Designing a minibinder against phosphoenolpyruvate--glycerone phosphotransferase

A protein surface that mixes oily and polar groups poses an awkward chemical problem: a binder has to shield the first kind from water without stranding the second. The site on this target, a phosphoenolpyruvate--glycerone phosphotransferase from the Terrabacteria group, was such a surface, formed mostly by helices.

Target sequence: MVGLVIVSHSEKIAEGVRDLAKQIAGEAVRIEAAGGVADHKIGTDALRIEHAIRLADTGDGAVVLLDLGSAVLSTETALEFLDDARRGRVLIADAPLVEGTMTAAICASTGASLKEVVSAAKEACNANKL

The starting minibinder, 74 residues long: QSLADRISSSYLKWTFRTAVKIAKRRGVDVDPDEALKNFPEEERERLKEAIEKAKKGDSDAALYVLRQLMKLFQ

The predicted pose of the binder on its target:
Amino acid sequence: MVGLVIVSHSEKIAEGVRDLAKQIAGEAVRIEAAGGVADHKIGTDALRIEHAIRLADTGDGAVVLLDLGSAVLSTETALEFLDDARRGRVLIADAPLVEGTMTAAICASTGASLKEVVSAAKEACNANKL
Amino acid sequence: QSLADRISSSYLKWTFRTAVKIAKRRGVDVDPDEALKNFPEEERERLKEAIEKAKKGDSDAALYVLRQLMKLFQ
Repeated sequence: MVGLVIVSHSEKIAEGVRDLAKQIAGEAVRIEAAGGVADHKIGTDALRIEHAIRLADTGDGAVVLLDLGSAVLSTETALEFLDDARRGRVLIADAPLVEGTMTAAICASTGASLKEVVSAAKEACNANKL
Repeated sequence: QSLADRISSSYLKWTFRTAVKIAKRRGVDVDPDEALKNFPEEERERLKEAIEKAKKGDSDAALYVLRQLMKLFQ
């Protein structure tokens, strides 16, 4: 089953989005938060992201969702710490953080493939709030 | 209309509608009321009760119903 990694510059944002998605996906989907840096400060930490990826990927891969595009660099750094096989099954979704995570969690809970979960997350950008 | 339309929580309503869209993308058109037949008999009564509570606006019951329906896609 595809796992999820939620990256944010805020530890609280990453944990809050994880908690929201877990209500829907339950225990079937691994959803890991990787937000903030040491001492609860704002930023992204490549070692936290790597750890979250290792927990989220149980063999079927993981999708990474970001709060801001500046988190891409830390995420790509984290991918360099992974072996080639795992790195090849981790994808970054270009999606809104909250809607993308919720859509990805629902999709992953259906047993969808890595590519399907990423595609579903990206399509969340088409959902209007107004 | 559908169960989603009767859910008072906008978060859960959005979630149910999103789940239906994902099911259609995977070629599955799931009617929640017809899905009961796919569950073990001992779970059907609990699911029926939860569906009725969800229709009355019980958010915990609605979450339970949604999570049970997602198991059918695994």

All structures and outcomes here were predicted by computer, and none was checked at the bench. At each step, a script made one or more swaps in the template, meaning the best design so far. Target residues are always labelled as such, and all others belong to the binder.

Step 1. A19->G/R25->Y/R67->N/Q74->S altered helix 1, helix 4 and the last residue of the chain. The starting design could not be placed reliably on the target, so what the old residues touched was unknown. Predicted affinity fell, and the swaps were dropped. The variant had no dependable placement either, leaving no contacts to explain the loss, although a flexible glycine may have weakened helix 1.

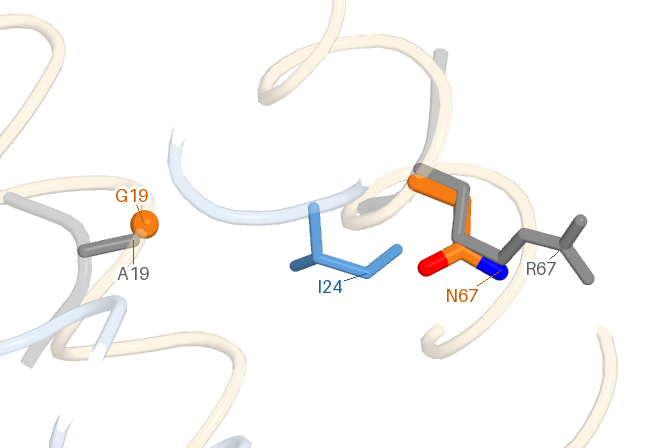
R67->N and A19->G near target I24, with the old binder laid onto the new pose; in the close-ups, old side chains are gray, new ones orange and target residues blue. Throughout, dashed lines are the polar contacts of just the one model drawn; the text counts only contacts that most of the models share.

Step 2. R25->L/R26->G/L63->A/F73->L removed two positive charges from helix 1 and shrank two nonpolar side chains on helix 4, all without known partners. Predicted binding was reduced, so the template stayed. With the complex still uncertain, the cause could not be traced.

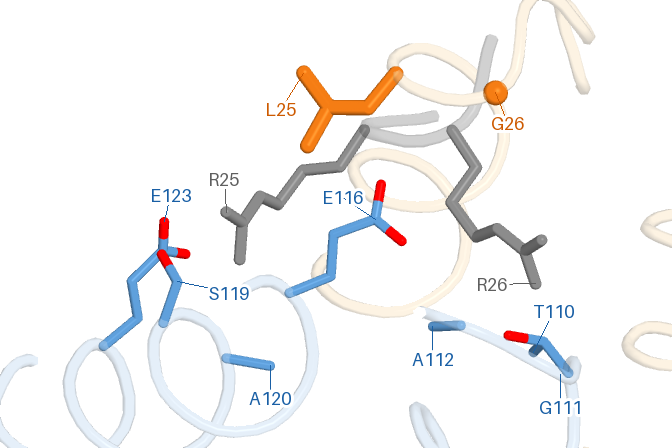
R26->G and R25->L, with target residues including T110, A112, E116 and E123.

Step 3. Y11->M/R26->K/L66->M/M70->F exchanged three bulky side chains and a basic one, again with no contacts to go on. Predicted binding was essentially unchanged, and the starting design remained the template. These swaps broadly preserved each position's chemistry, and the binder still found no definite seat.

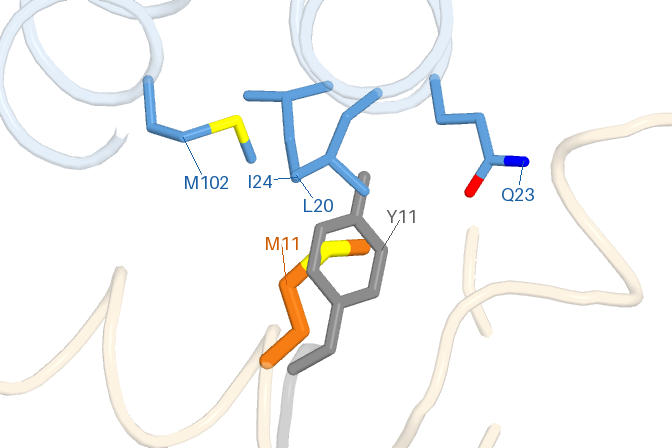
Y11->M beside target L20, Q23, I24 and M102.

Step 4. T15->E/T18->H/R26->S/R67->N replaced two threonines and two arginines whose partners were unknown. The result was a predicted loss, and the set was discarded. No trustworthy interface emerged to account for it, though a charge such as that of E15 would generally be costly to bury.

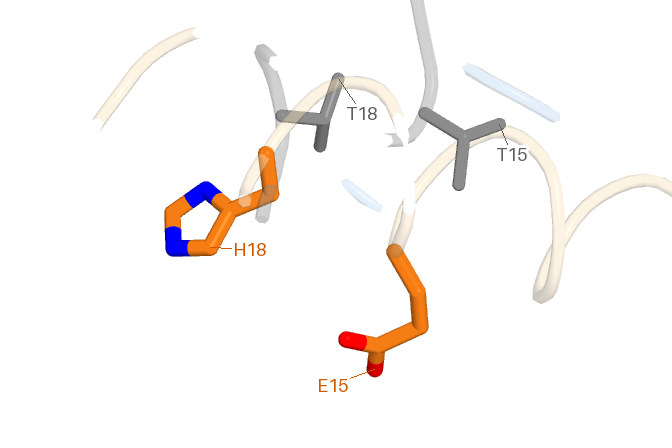
T15->E and T18->H, with the old binder laid onto the new pose and no target residue close enough to draw.

Step 5. L63->K/R67->E added one charge to helix 4 and reversed another, at positions with no established contacts. Predicted affinity fell, leaving the template as it was. The variant's placement was also unresolved, so blaming the loss of leucine's oily surface would be only a guess.

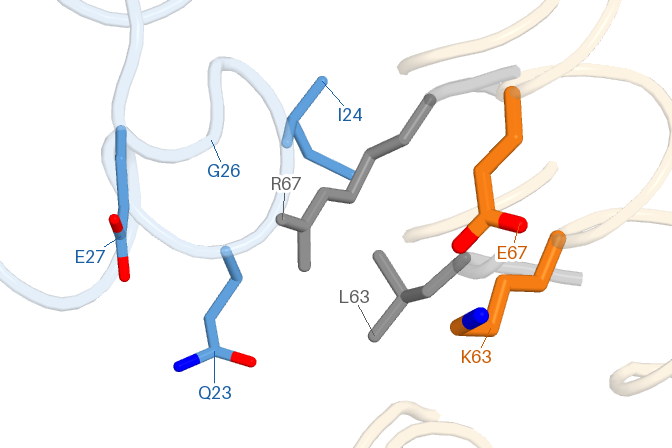
R67->E and L63->K near target Q23, I24, G26 and E27.

Step 6. Y11->F/R67->Q took a hydroxyl off helix 1 and a charge off helix 4, where neither old residue had known partners. Predicted binding improved, and this became the template. The binder now had a credible position, with F11 against target L20, I24 and M102, and Q67 hydrogen bonding to the backbone of target Q23. The ring plausibly suited that nonpolar patch, while glutamine offered a hydrogen bond donor with more reach than the asparagine tried earlier. Either swap, or both, could have been responsible.

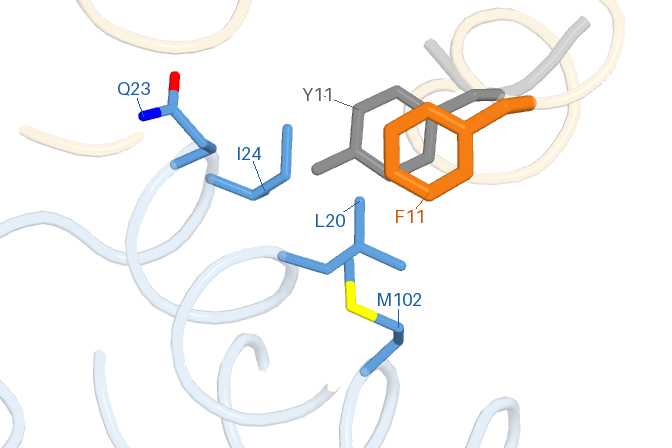
Y11->F beside target L20, Q23, I24 and M102.

Step 7. L12->F/T15->L/F73->L came next. L12 had only grazed target I24, T15 had rested against it, and F73 had lain on target T110. Predicted affinity rose, and all three swaps were carried forward. L15 reached both I24 and M102 of the target, L73 stayed on target T110, and F12 made no lasting contact. Nearby, W14 picked up target A127, while F11 and W14 left target M102 and T18 left target I106. Leucine probably matched the oily surroundings of position 15 better than threonine did, but its contribution was not isolated.

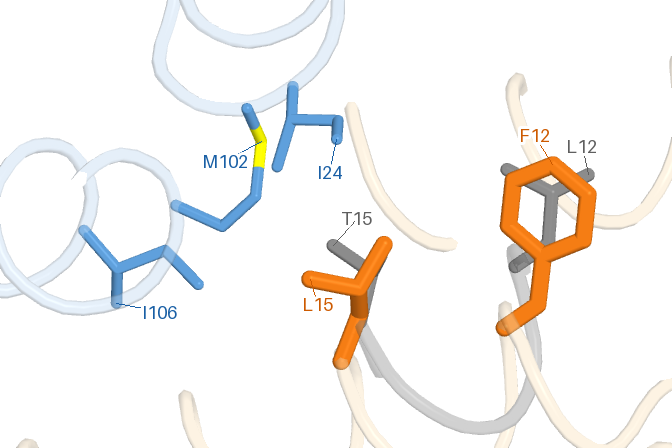
T15->L and L12->F with target I24, M102 and I106.

Step 8. T18->I changed a single helix 1 residue that had touched target T103. It brought a predicted gain and joined the template. I18 kept that contact and added target I106. Its neighbors adjusted too: F11 met target I24, W14 regained target M102 and L15 reached target I106, while contacts from F11, R26 and L66 to target L20, A112 and I24, respectively, disappeared. Isoleucine branches like threonine but carries an ethyl group in place of the hydroxyl, so it likely covered more nonpolar surface without burying a polar group.

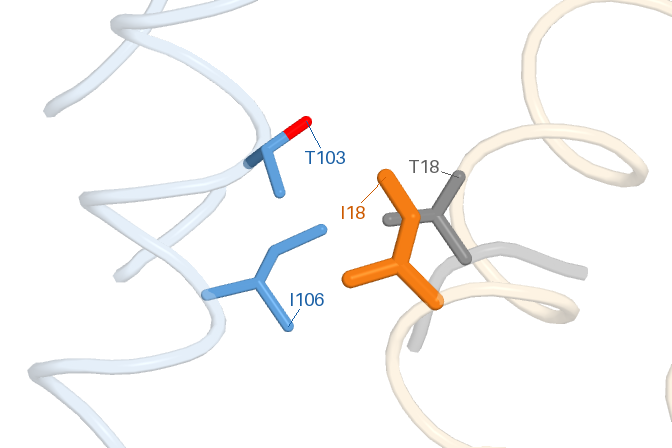
T18->I next to target T103 and I106.

Step 9. W14->L/L73->M replaced the tryptophan lying across target E99 and M102 and the leucine on target T110. Predicted affinity fell sharply, and neither swap was kept. The binder no longer had a reliable position. Leucine could hardly reproduce the broad, flat face of tryptophan, which was a plausible cause, although M73 may have contributed.

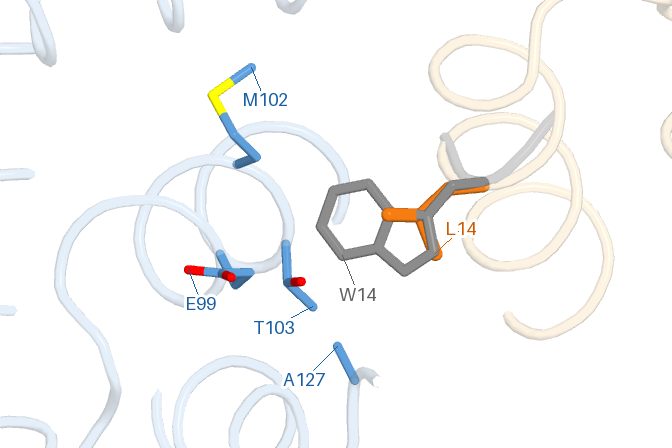
W14->L with target E99, M102, T103 and A127, the variant laid onto the earlier design's pose.

Step 10. F11->Y/S59->D returned a hydroxyl to the ring that touched target I24 and put an acid on helix 4, where S59 had no regular target partner. Predicted binding improved, making this the new template. Y11 leaned on target M102, and D59 stayed clear of the interface. L63, L66 and Q74 gained contacts with target Q23, I24 and M1, respectively, while R26 lost target T110 and M70 lost target A25. Helix 4 may have settled more favorably, but the credit could not be divided. Tyrosine's return did suggest that F11 had not been essential.

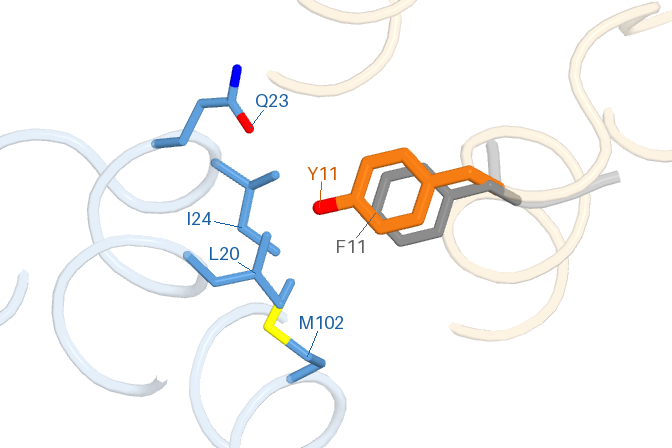
F11->Y beside target L20, Q23, I24 and M102.

Step 11. L15->H/L73->V acted on two leucines, the first nestled among target I24, M102 and I106 and the second against target T110. A large predicted loss followed, and the template was retained. The variant could not be positioned with confidence. Polar histidine was probably a poor match for three oily neighbors, and the shorter valine may have added to the damage.

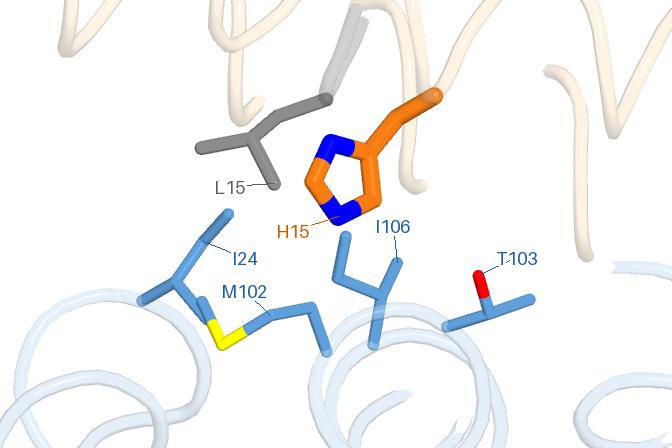
L15->H among target I24, M102, T103 and I106.

Step 12. L63->V shortened a helix 4 side chain that had touched target Q23 and I24. Predicted binding was about the same, and the template kept its leucine. V63 held on to target Q23 alone, suggesting that this position's contact with target I24 was dispensable.

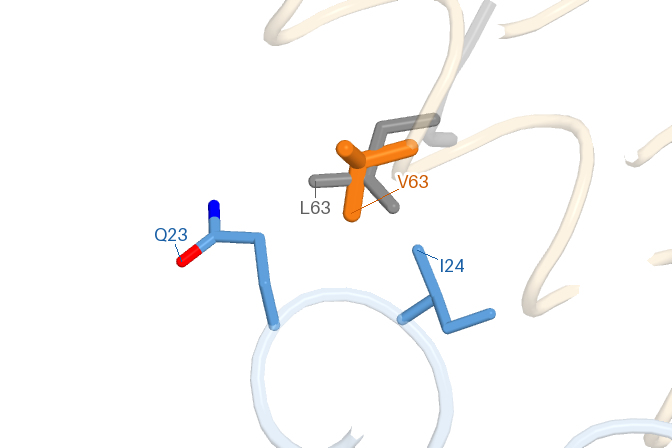
L63->V next to target Q23 and I24.

Step 13. L63->F put an aromatic ring in place of the same leucine on target Q23 and I24. Predicted binding was greatly reduced, so L63 stayed. F63 touched target I24 but not target Q23, and the effects ran along helix 4: Q67 lost its hydrogen bond to the backbone of target Q23, M70 left target S109, and Q74 left target M1. Since the smaller valine had been tolerated, the likeliest reading was that the rigid ring crowded the helix out of its seat.

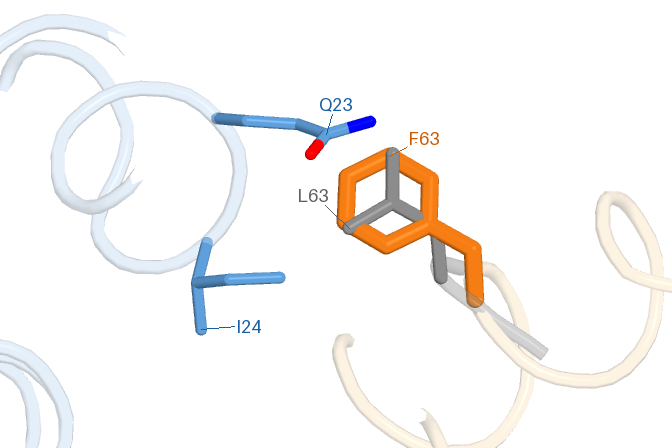
L63->F next to target Q23 and I24.

Step 14. S2->N/R6->V/L47->I/M70->L involved three residues with no persistent target contact, plus M70, which had rested on target I106 and S109. Predicted affinity rose, and all four entered the template. N2, V6 and I47 remained off the interface, while L70 touched only target S109. The contacts did not explain this gain, which might have come from within the binder's own fold.

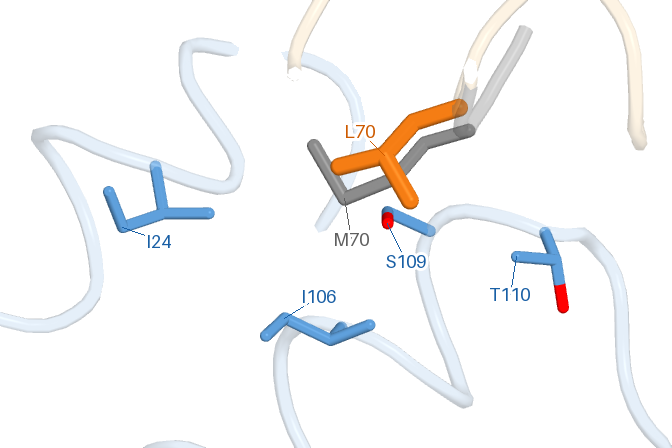
M70->L with target I24, I106, S109 and T110.

Step 15. Y11->A/I18->N/Q74->V changed three separate spots. Y11 had brushed target L20, Q23, I24 and M102, and I18 had sat on target T103 and I106. Q74 had touched target M1 and T110 while hydrogen bonding to the backbone of target S109. Predicted affinity dropped steeply, and the set was rejected. No convincing complex remained. A polar N18 would be expected to undo the benefit of step 8, but removing the ring at 11 or the glutamine at 74 could also have mattered.

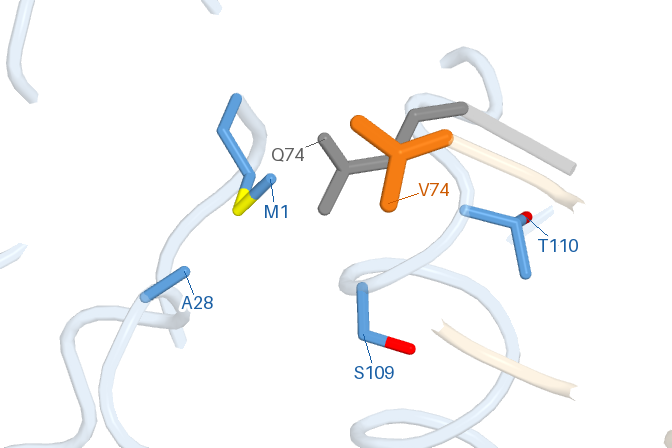
Q74->V near target M1, A28, S109 and T110.

Step 16. F12->I/L15->Y/Q67->F replaced a ring that skimmed target I24, the leucine among target I24, M102 and I106, and the glutamine bonded to the backbone of target Q23. The predicted loss was severe, and the template stood. The binder's placement again became uncertain. Tyrosine may have been too large for position 15, and a phenylalanine side chain could not supply glutamine's hydrogen bond, but the effects were inseparable.

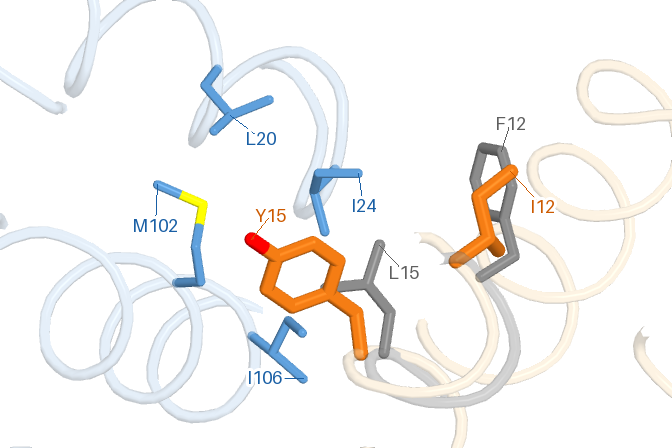
L15->Y and F12->I with target L20, I24, M102 and I106.

Step 17. W14->F/L73->Q revisited the tryptophan on target E99 and M102 and the leucine on target T110. Predicted binding was reduced, and both swaps were set aside. F14 had no stable hold on the target, whereas Q73 still touched target T110 and L70 gained target I106. That pattern pointed to the smaller ring's limited reach, without ruling out a cost from Q73.

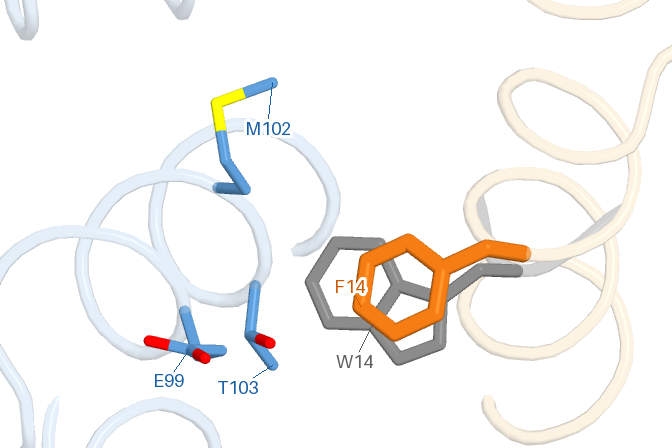
W14->F near target E99, M102 and T103.

Step 18. L70->W enlarged the helix 4 residue that had leaned on target S109. Predicted affinity fell a long way, and L70 was retained. W70 reached target T103, I106, C107 and A120, and the whole binder shifted. Y11 gained target L20 and I24, and F12 also met target I24. However, W14 lost target M102, I18 lost target I106, and the salt bridge from K21 to target E123 broke. The big ring apparently made its own contacts at the expense of a better overall fit.

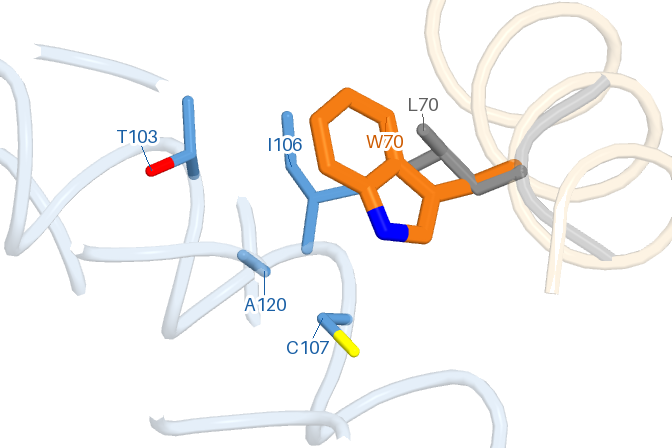
L70->W with target T103, I106, C107 and A120, the old binder laid onto the new pose.

The best design overall was the template from step 14. It carried S2->N/R6->V/L12->F/T15->L/T18->I/L47->I/S59->D/R67->Q/M70->L/F73->L, with position 11 back at its original tyrosine. Its predicted binding was far better than that of the starting design, and its interface was modelled with confidence.

Final sequence: QNLADVISSSYFKWLFRIAVKIAKRRGVDVDPDEALKNFPEEERERIKEAIEKAKKGDDDAALYVLQQLLKLLQ

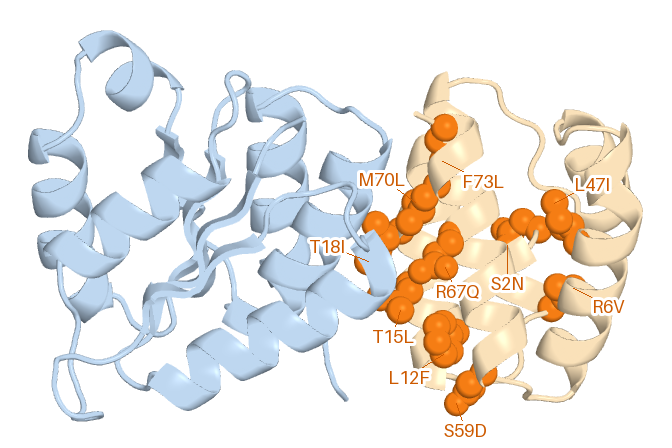
The whole final complex, with the target pale blue, the binder pale orange and the side chains that differ from the start as orange spheres.

Against this target, the predictions favored two helices presenting a closely fitted nonpolar face. On helix 1, that meant medium-sized aliphatic side chains at 15 and 18 to cover target I24, M102, T103 and I106, with I18 the one gain traced to a single swap. Beside them, the broad ring of W14 lay over target E99 and M102. Further along, I22 met target C107 and T110, K21 paired its charge with target E123, and R26 hydrogen bonded to target T110, though none of these three was tested alone.

On helix 4, the predictions favored moderate bulk: leucine or valine at 63 against target Q23, and leucines at 66, 70 and 73 against target I24, S109 and T110, respectively. Glutamines at 67 and at the terminal position 74 added hydrogen bonds to the target backbone. The clearest things to avoid were large rings at 63 and 70, each of which sharply reduced predicted binding by itself. Combined swaps also argued, less directly, against polar residues at 15 or 18, smaller residues at 14, and giving up the hydrogen bond at 67.